Tuning a nanobody against a DUF771 domain-containing protein

The target, a DUF771 domain-containing protein: MQYLEAKIPIPEDCVIIAKIEYEELKKANDLGDTMTLEEVADRLNRSKKWVVDEVLKNPKFKRHLDIRHGGFVHYEKGGGDKYIFLKSKTLDFIENNFSRLLG

The starting nanobody, numbered sequentially along its chain: EVQLVESGGGLVQAGGSLRLSCAASGFTVGDNYMTWYRQAPGKEREWVAAISFEGDTDYADSVKGRFTISRDNSKNTVYLQMNSLKPEDTAVYYCNVETMGPGYRLTEYWGQGTQVTVSS

Predicted starting complex, target first:
């Protein structure tokens, strides 16, 4: 059998991830069931900066939110990598902690 | 059920040392941000020291250089080593955690406290 090798550029708005990571994100929710940082901030009626500073980077919460440690948030790593939230779990978190987050 | 139990307090002369322990159950100390607070009579509860799950430590200015927070994950216990104690360190010392339970609910837990008395 013969085959060809080719170099295919990855578009700047795309990323290569391990299939296991992709399937984890998909199984936890459909791809259409994620939220952006802007959507989370809008739902909390707070700035994106507030959400990052007071929730995502809060050392009390970060360990529990980070998907790498069993949470539901993909943390940005710089270089255009953006926060991605699993929608159903994020809505549960917001609802169950409403007074603490907004009070 | 989450519980925090402080011990190791007592009466000590100024300049002396004490080591406080906070034995935890119902959660893993190494997965959480653990904090010591203190409250002197007639005063508000004050933050003293913290250790992150990554092991980074932070201290109130009033205790920096004299107190050291640490943990032993195998014993699920947090420690506060207090050196060069001053009468101003006299307080009830409390262990604290804020951890995530079912439904992604954050809940704050406190120990009962241990009395530290520093005589001049």
């Amino acid at each position: 059998m013969q085959y060809l090798e080719a170099k295919i550029p990855i578009p700047e708005d795309c990323v290569i991830i391990a299939k296991i990571e992709y399937e984890e994100l998909k199984k936890a929710n459909d791809l259409g069931d994620t939220m952006t940082l802007e959507e989370v901030a809008d739902r909390l009626n707070r700035s994106k900066k507030w959400v990052v500073d007071e929730v995502l980077k809060n050392p009390k919460f970060k360990r529990h939110l980070d998907i790498r440690h069993g949470g539901f948030v993909h943390y940005e790593k710089g270089g255009g990598d953006k926060y991605i939230f699993l929608k159903s779990k994020t809505l549960d978190f917001i609802e169950n902690n409403f007074s603490r987050l907004l009070g | 059920e989450v519980q925090l139990v402080e011990s190791g307090g007592g009466l000590v002369q100024a300049g002396g040392s004490l080591r406080l322990s906070c034995a935890a159950s119902g959660f893993t100390v190494g997965d959480n941000y653990m904090t010591w607070y203190r409250q002197a009579p007639g005063k508000e509860r004050e933050w003293v020291a913290a250790i992150s799950f990554e092991g980074d430590t932070d201290y109130a200015d009033s205790v920096k250089g004299r107190f050291t927070i640490s943990r032993d994950n195998s014993k699920n216990t947090v420690y506060l080593q207090m050196n060069s104690l001053k009468p101003e360190d006299t307080a009830v010392y409390y262990c604290n955690v804020e951890t995530m339970g079912p439904g992604y609910r954050l809940t704050e837990y406190w120990g009962q406290g241990t009395q530290v008395t520093v005589s001049s």

All structures and binding effects described here come from computation rather than experiment.

The first round changes the binder's Y to L at position 33, in CDR1, and Y to M at position 104, in CDR3. Predicted binding is much weaker. L33 still lies against the target's P59 and K60, but M104 reaches F72 without covering K89 and F93 as the tyrosine does. The lost ring is the likelier cause, since a narrow chain offers less surface than a flat aromatic group. The starting sequence remains the working design.

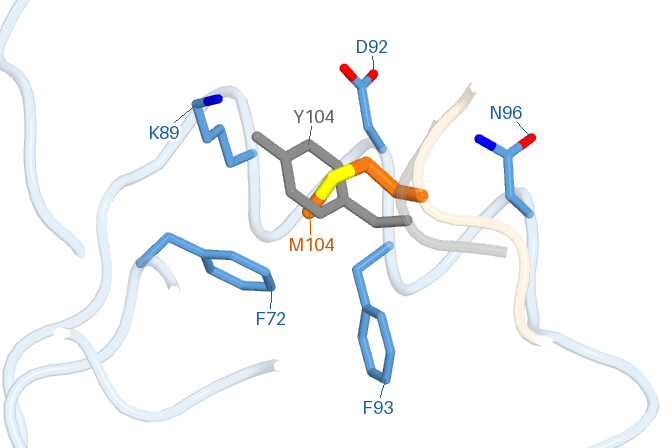
Y to M at position 104 near target F72, K89, D92, F93 and N96, with the old side chain gray, the new one orange and target residues blue. Dashes in these pictures mark polar contacts in a single prediction; only those that persist from model to model count as bonds in the text.

Round two changes E to M at position 98 and T to Y at position 99, both in CDR3. The pair ranks better and is carried forward. E98 forms salt bridges with the target's K60 and R100; M98 instead nestles against those residues and F61, with a backbone hydrogen bond to target H64. Lysine and arginine have long hydrocarbon stems, which may explain why a nonpolar neighbor suits them. Target K60 also finds new polar partners in the binder's Y37 and E108. Position 99 only grazes target H64 before and after.

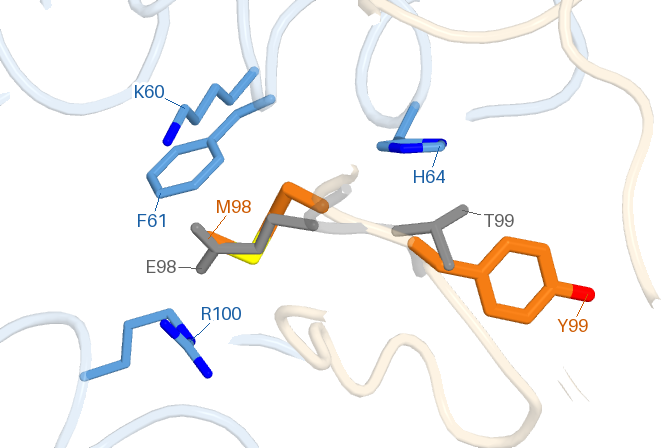
E to M at position 98 and T to Y at position 99, with target K60, F61, H64 and R100.

Next come F to L at position 53, in CDR2, and Y to V at position 99. Predicted binding is stronger, and both changes join the working design. L53 meets the same target residues as the phenylalanine, R63 and H69, while V99 stays peripheral. Elsewhere, binder M100 gains contact with target F72 and binder L106 with target H64, although binder D31 loses its salt bridge to R63. The smaller side chains may let the loops settle more closely.

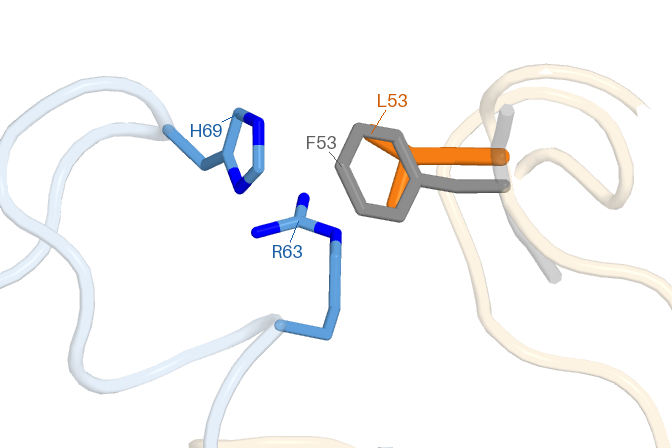
F to L at position 53, with target R63 and H69.

Round four changes Y to R at position 33 and N to D at the binder's position 96, in CDR3. This is computed to be unfavorable, so neither is kept. R33 touches target P59 but no longer K60, and D96 lacks the asparagine's hydrogen bond to K60. The binder's Y37 also loses its bond to that lysine, and E108 its salt bridge to target R100. An acid near a lysine looks attractive, but here no salt bridge forms to offset the losses.

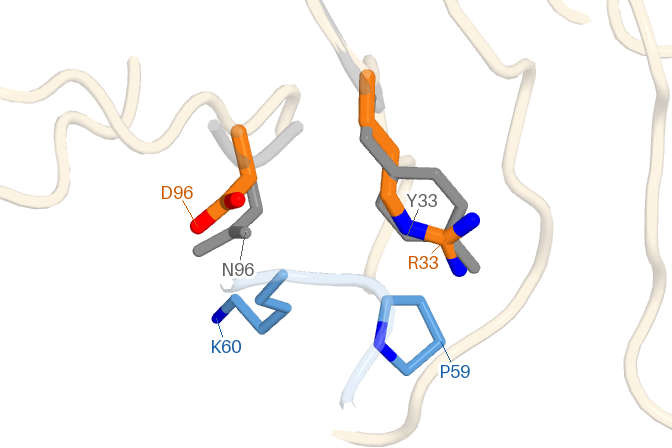
Y to R at position 33 and N to D at position 96, with target P59 and K60.

In round five, Y goes to E at position 33 and Y to W at position 104. The variant ranks far worse and is dropped. E33 loses the tyrosine's contact with target K60, despite its opposite charge. W104 retains target F72, K89 and F93 but trades D92 for G71, while binder L53 and M100 lose contact with H69 and F72, respectively. The larger ring may disturb its neighbors, though either change could be responsible.

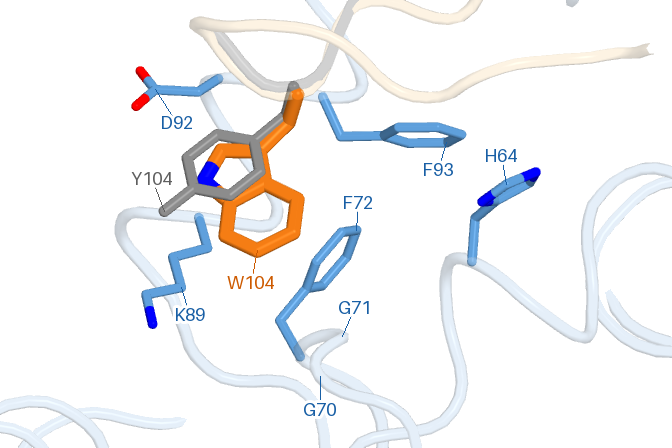
Y to W at position 104, with target H64, G70, G71, F72, K89, D92 and F93.

Round six changes Y to R at position 104 and R to G at position 105. The pair is predicted to be very harmful and is discarded. The variant cannot be placed reliably on the target, so its contacts are unknown. It gives up both the tyrosine lying against target F72, K89, D92 and F93 and the arginine that hydrogen bonds to target N96. Glycine may also make the loop more flexible.

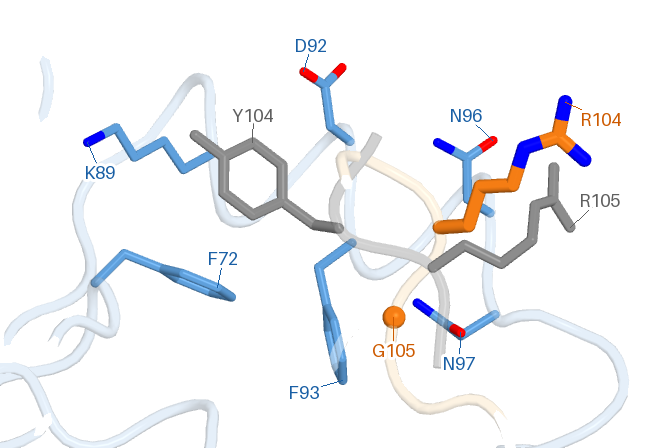
Y to R at position 104 and R to G at position 105, overlaid on the earlier pose with target F72, K89, D92, F93, N96 and N97.

The seventh round tries V to I at position 99 with Y to K at position 104. Predicted binding is far weaker, and the working design stands. Again no trustworthy binding arrangement emerges. Adding one carbon at peripheral position 99 is mild, so suspicion falls on the lysine, which would bring a positive charge beside the target's phenylalanines and K89.

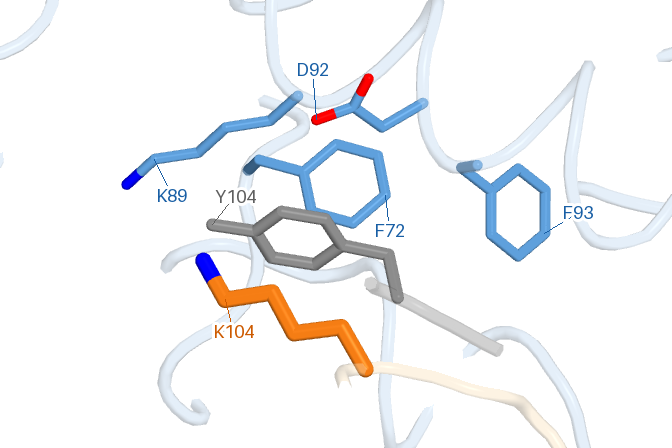
Y to K at position 104, overlaid on the earlier pose with target F72, K89, D92 and F93.

Round eight changes D to Y at position 31, in CDR1, and R to N at position 105. It ranks worse and is not retained. Position 31 keeps its hydrogen bond to target R63, which uses the binder's backbone. R105 lies along target N96 and hydrogen bonds to it, whereas the shorter N105 only brushes N96 and N97. That lost contact may account for the decline.

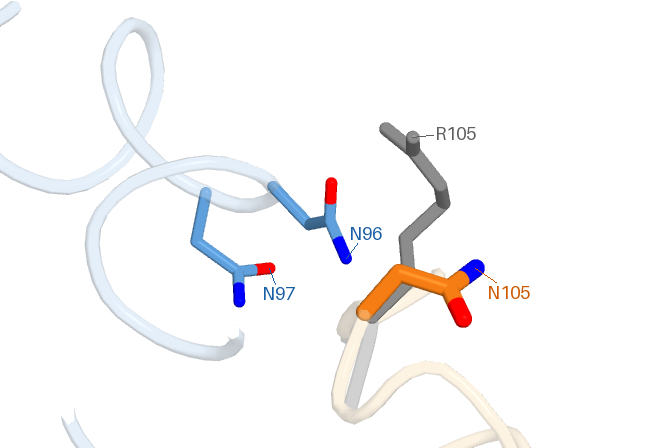
R to N at position 105, with target N96 and N97.

Round nine introduces N to K at position 32, in CDR1, and G to R at position 103, in CDR3. The combination is computed to be unfavorable and is set aside. R103 keeps the backbone hydrogen bond to target N96 and adds salt bridges to D92 and E95. K32 makes more contact with target H64 than the asparagine does, but puts its positive charge near R63. Repulsion there, or the loss of glycine's backbone freedom, may outweigh the new salt bridges.

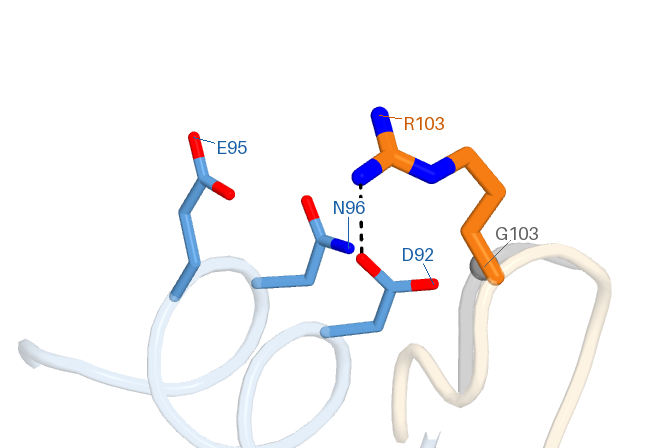
G to R at position 103, with target D92, E95 and N96.

Round ten changes N to E at position 32 and V to L at position 99. Predicted binding is stronger, and this becomes the working design. N32 only skims target R63 and H64, but E32 forms a salt bridge with R63. Since L99, like the valine, hardly meets target H64, charge pairing is the more plausible explanation. It also fits the previous round, which puts the opposite charge at position 32.

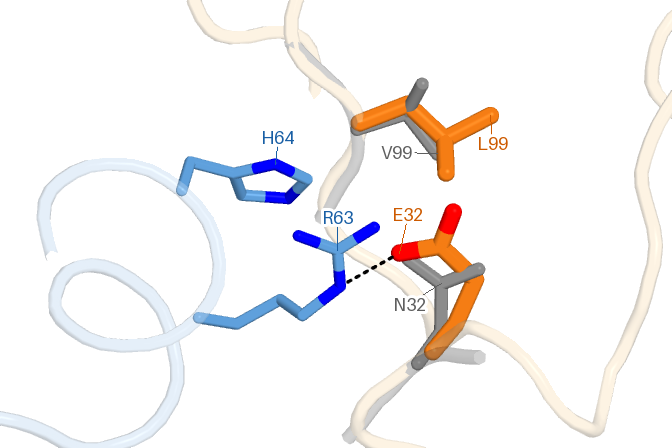
N to E at position 32 and V to L at position 99, with target R63 and H64.

In round eleven, L returns to F at position 53 and M goes to L at position 98. The result ranks worse, so L53 and M98 stay. F53 still meets target R63 and H69, but the neighboring binder E54 loses its hydrogen bond to H69. L98 keeps target K60, F61 and the backbone bond to H64, yet misses R100. Methionine's longer, unbranched chain may span this site better, although the two changes are not tested separately.

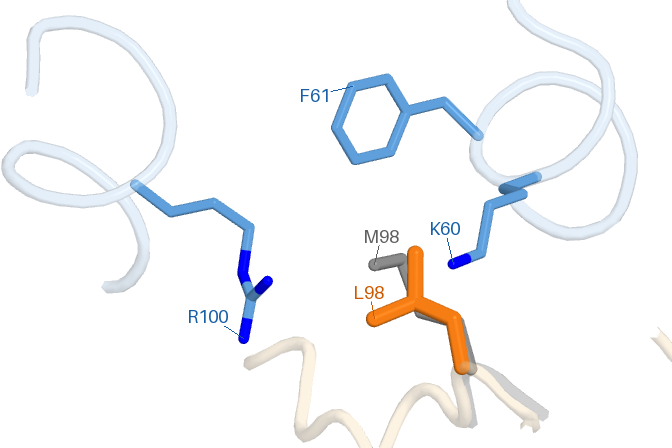
M to L at position 98, with target K60, F61 and R100.

Round twelve pairs Y to R at position 33 with L to I at position 53. It is predicted to be harmful and is not adopted. I53 preserves the leucine's contacts with target R63 and H69. Y33 covers target P59, K60 and R63, but R33 holds only P59, and the binder's Y37 and N96 lose their hydrogen bonds to K60. This echoes round four and suggests that arginine fits poorly beside this positive patch.

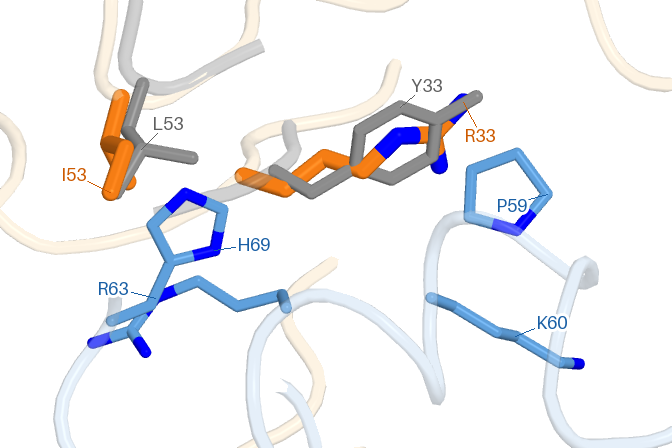
Y to R at position 33 and L to I at position 53, with target P59, K60, R63 and H69.

Round thirteen changes L to W at position 106 and E to Q at position 108, both in CDR3. The variant ranks far worse and is discarded. Its placement on the target is too uncertain to read contacts from. In the working design, L106 fits among target F61, H64, F93, N97 and R100, where tryptophan may be too large. Glutamine also removes the charge behind E108's salt bridges to target K60 and R100.

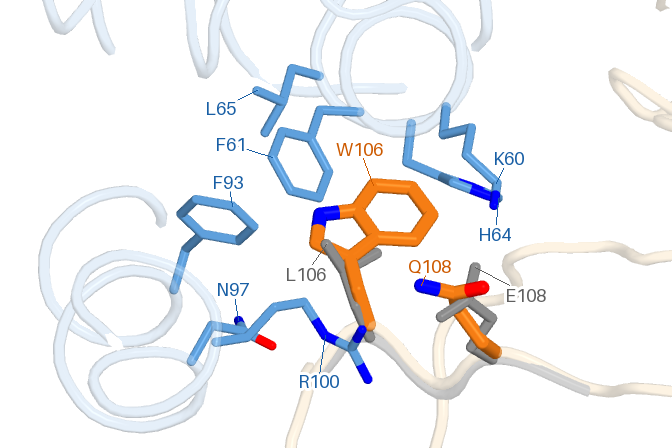
L to W at position 106 and E to Q at position 108, overlaid on the earlier pose with target K60, F61, H64, L65, F93, N97 and R100.

The fourteenth round changes L to F at position 106 and T to R at position 107. Predicted binding is much weaker, and both are dropped. F106 reaches target L65, but loses the leucine's side-chain contacts with N97 and R100 and its backbone hydrogen bond to R100. Binder M100 also separates from target F93. Position 107 has little contact with target R100 either way, so a poorly fitting ring at 106 seems the likelier cause.

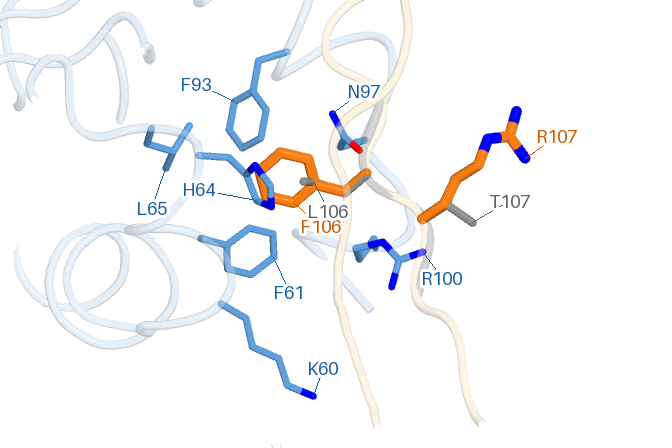
L to F at position 106 and T to R at position 107, with target K60, F61, H64, L65, F93, N97 and R100.

Round fifteen makes R to K at position 105 and T to V at position 107. The pair is predicted to be harmless but brings no gain, leaving the working design as it is. K105 keeps the hydrogen bond to the backbone of target N96, though not the arginine's other contacts there. V107, like the threonine, only skims target R100. Both positions appear to have some latitude.

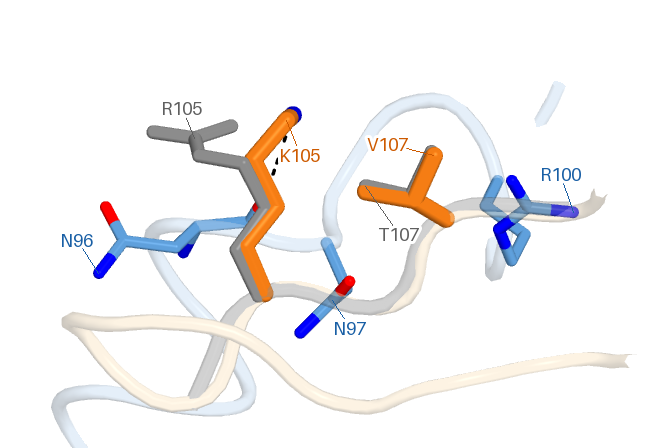
R to K at position 105 and T to V at position 107, with target N96, N97 and R100.

Round sixteen changes T to R at position 35, in CDR1, and L to F at position 106. This is computed to be highly unfavorable and is not kept. The nanobody moves to a different pose, with R35 near target G70 rather than K60. F106 leaves the leucine's site for a surface that includes target L31, T34, I67, F72, H74 and I84 to L86. These extensive contacts probably signal a disrupted original fit, which either change could cause.

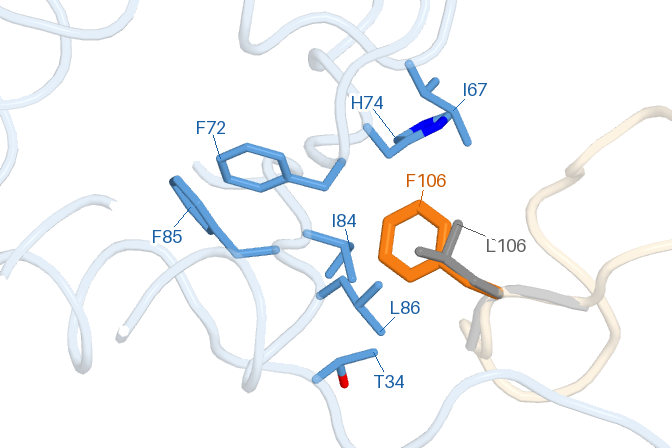
L to F at position 106, with the old binder overlaid on the new pose and target T34, I67, F72, H74, I84, F85 and L86.

Round seventeen changes D to Y at position 31 and R to V at position 105. The variant ranks about the same and does not replace the working design. Y31 keeps the backbone bond to target R63, and V105 rests against target N96 without the arginine's hydrogen bonds. Those bonds therefore seem dispensable. The contrast with round eight points to the asparagine as that round's problem, although the working design has changed in between.

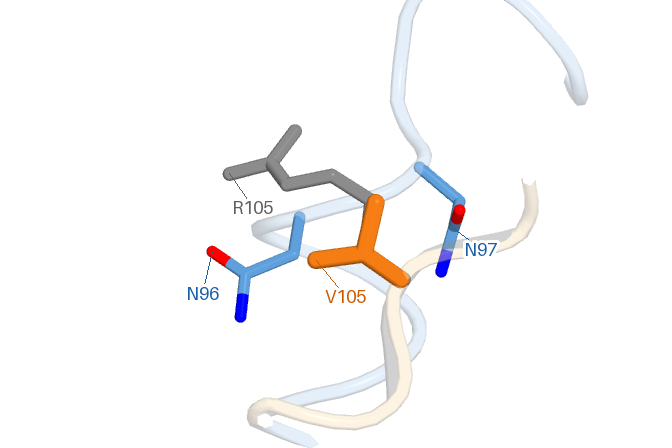
R to V at position 105, with target N96 and N97.

The best design overall is the one from round ten, which ranks far better than the start and has a confidently predicted interface. It carries N to E at position 32, F to L at position 53, E to M at position 98 and T to L at position 99.

Its sequence: EVQLVESGGGLVQAGGSLRLSCAASGFTVGDEYMTWYRQAPGKEREWVAAISLEGDTDYADSVKGRFTISRDNSKNTVYLQMNSLKPEDTAVYYCNVMLMGPGYRLTEYWGQGTQVTVSS

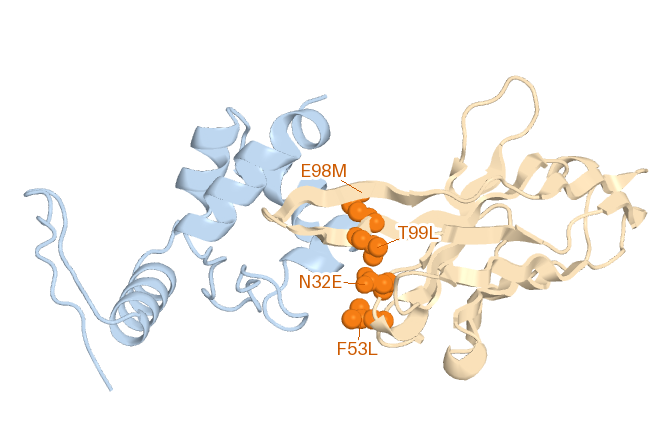
The final complex, with the target pale blue, the binder pale orange and side chains that differ from the start as orange spheres.

Against this target, the predictions favor a closely fitted nonpolar core supplied by CDR3. The binder's Y104 covers target F72, K89, D92 and F93, L106 sits between F61 and F93, and M100 meets H64, F72 and F93. Binder M98 spans target K60, F61 and R100. Backbone hydrogen bonds from this loop to target N96 and N97 help locate it.

Around that core, the predictions favor binder Y33 over target P59 and K60, a leucine at 53 beside R63 and H69, and acids at 32 and 108 to meet R63, K60 and R100. The binder's Y37 and N96 supply hydrogen bonds to target K60. Binder positions 31, 99 and 107 appear more permissive, as does 105 provided it keeps contact with target N96.

The predictions argue against replacing either Y33 or Y104, putting an aromatic ring at 106, or adding positive charge near target K60 and R63. Because every round changes two residues, these preferences are inferences, best supported where several variants agree.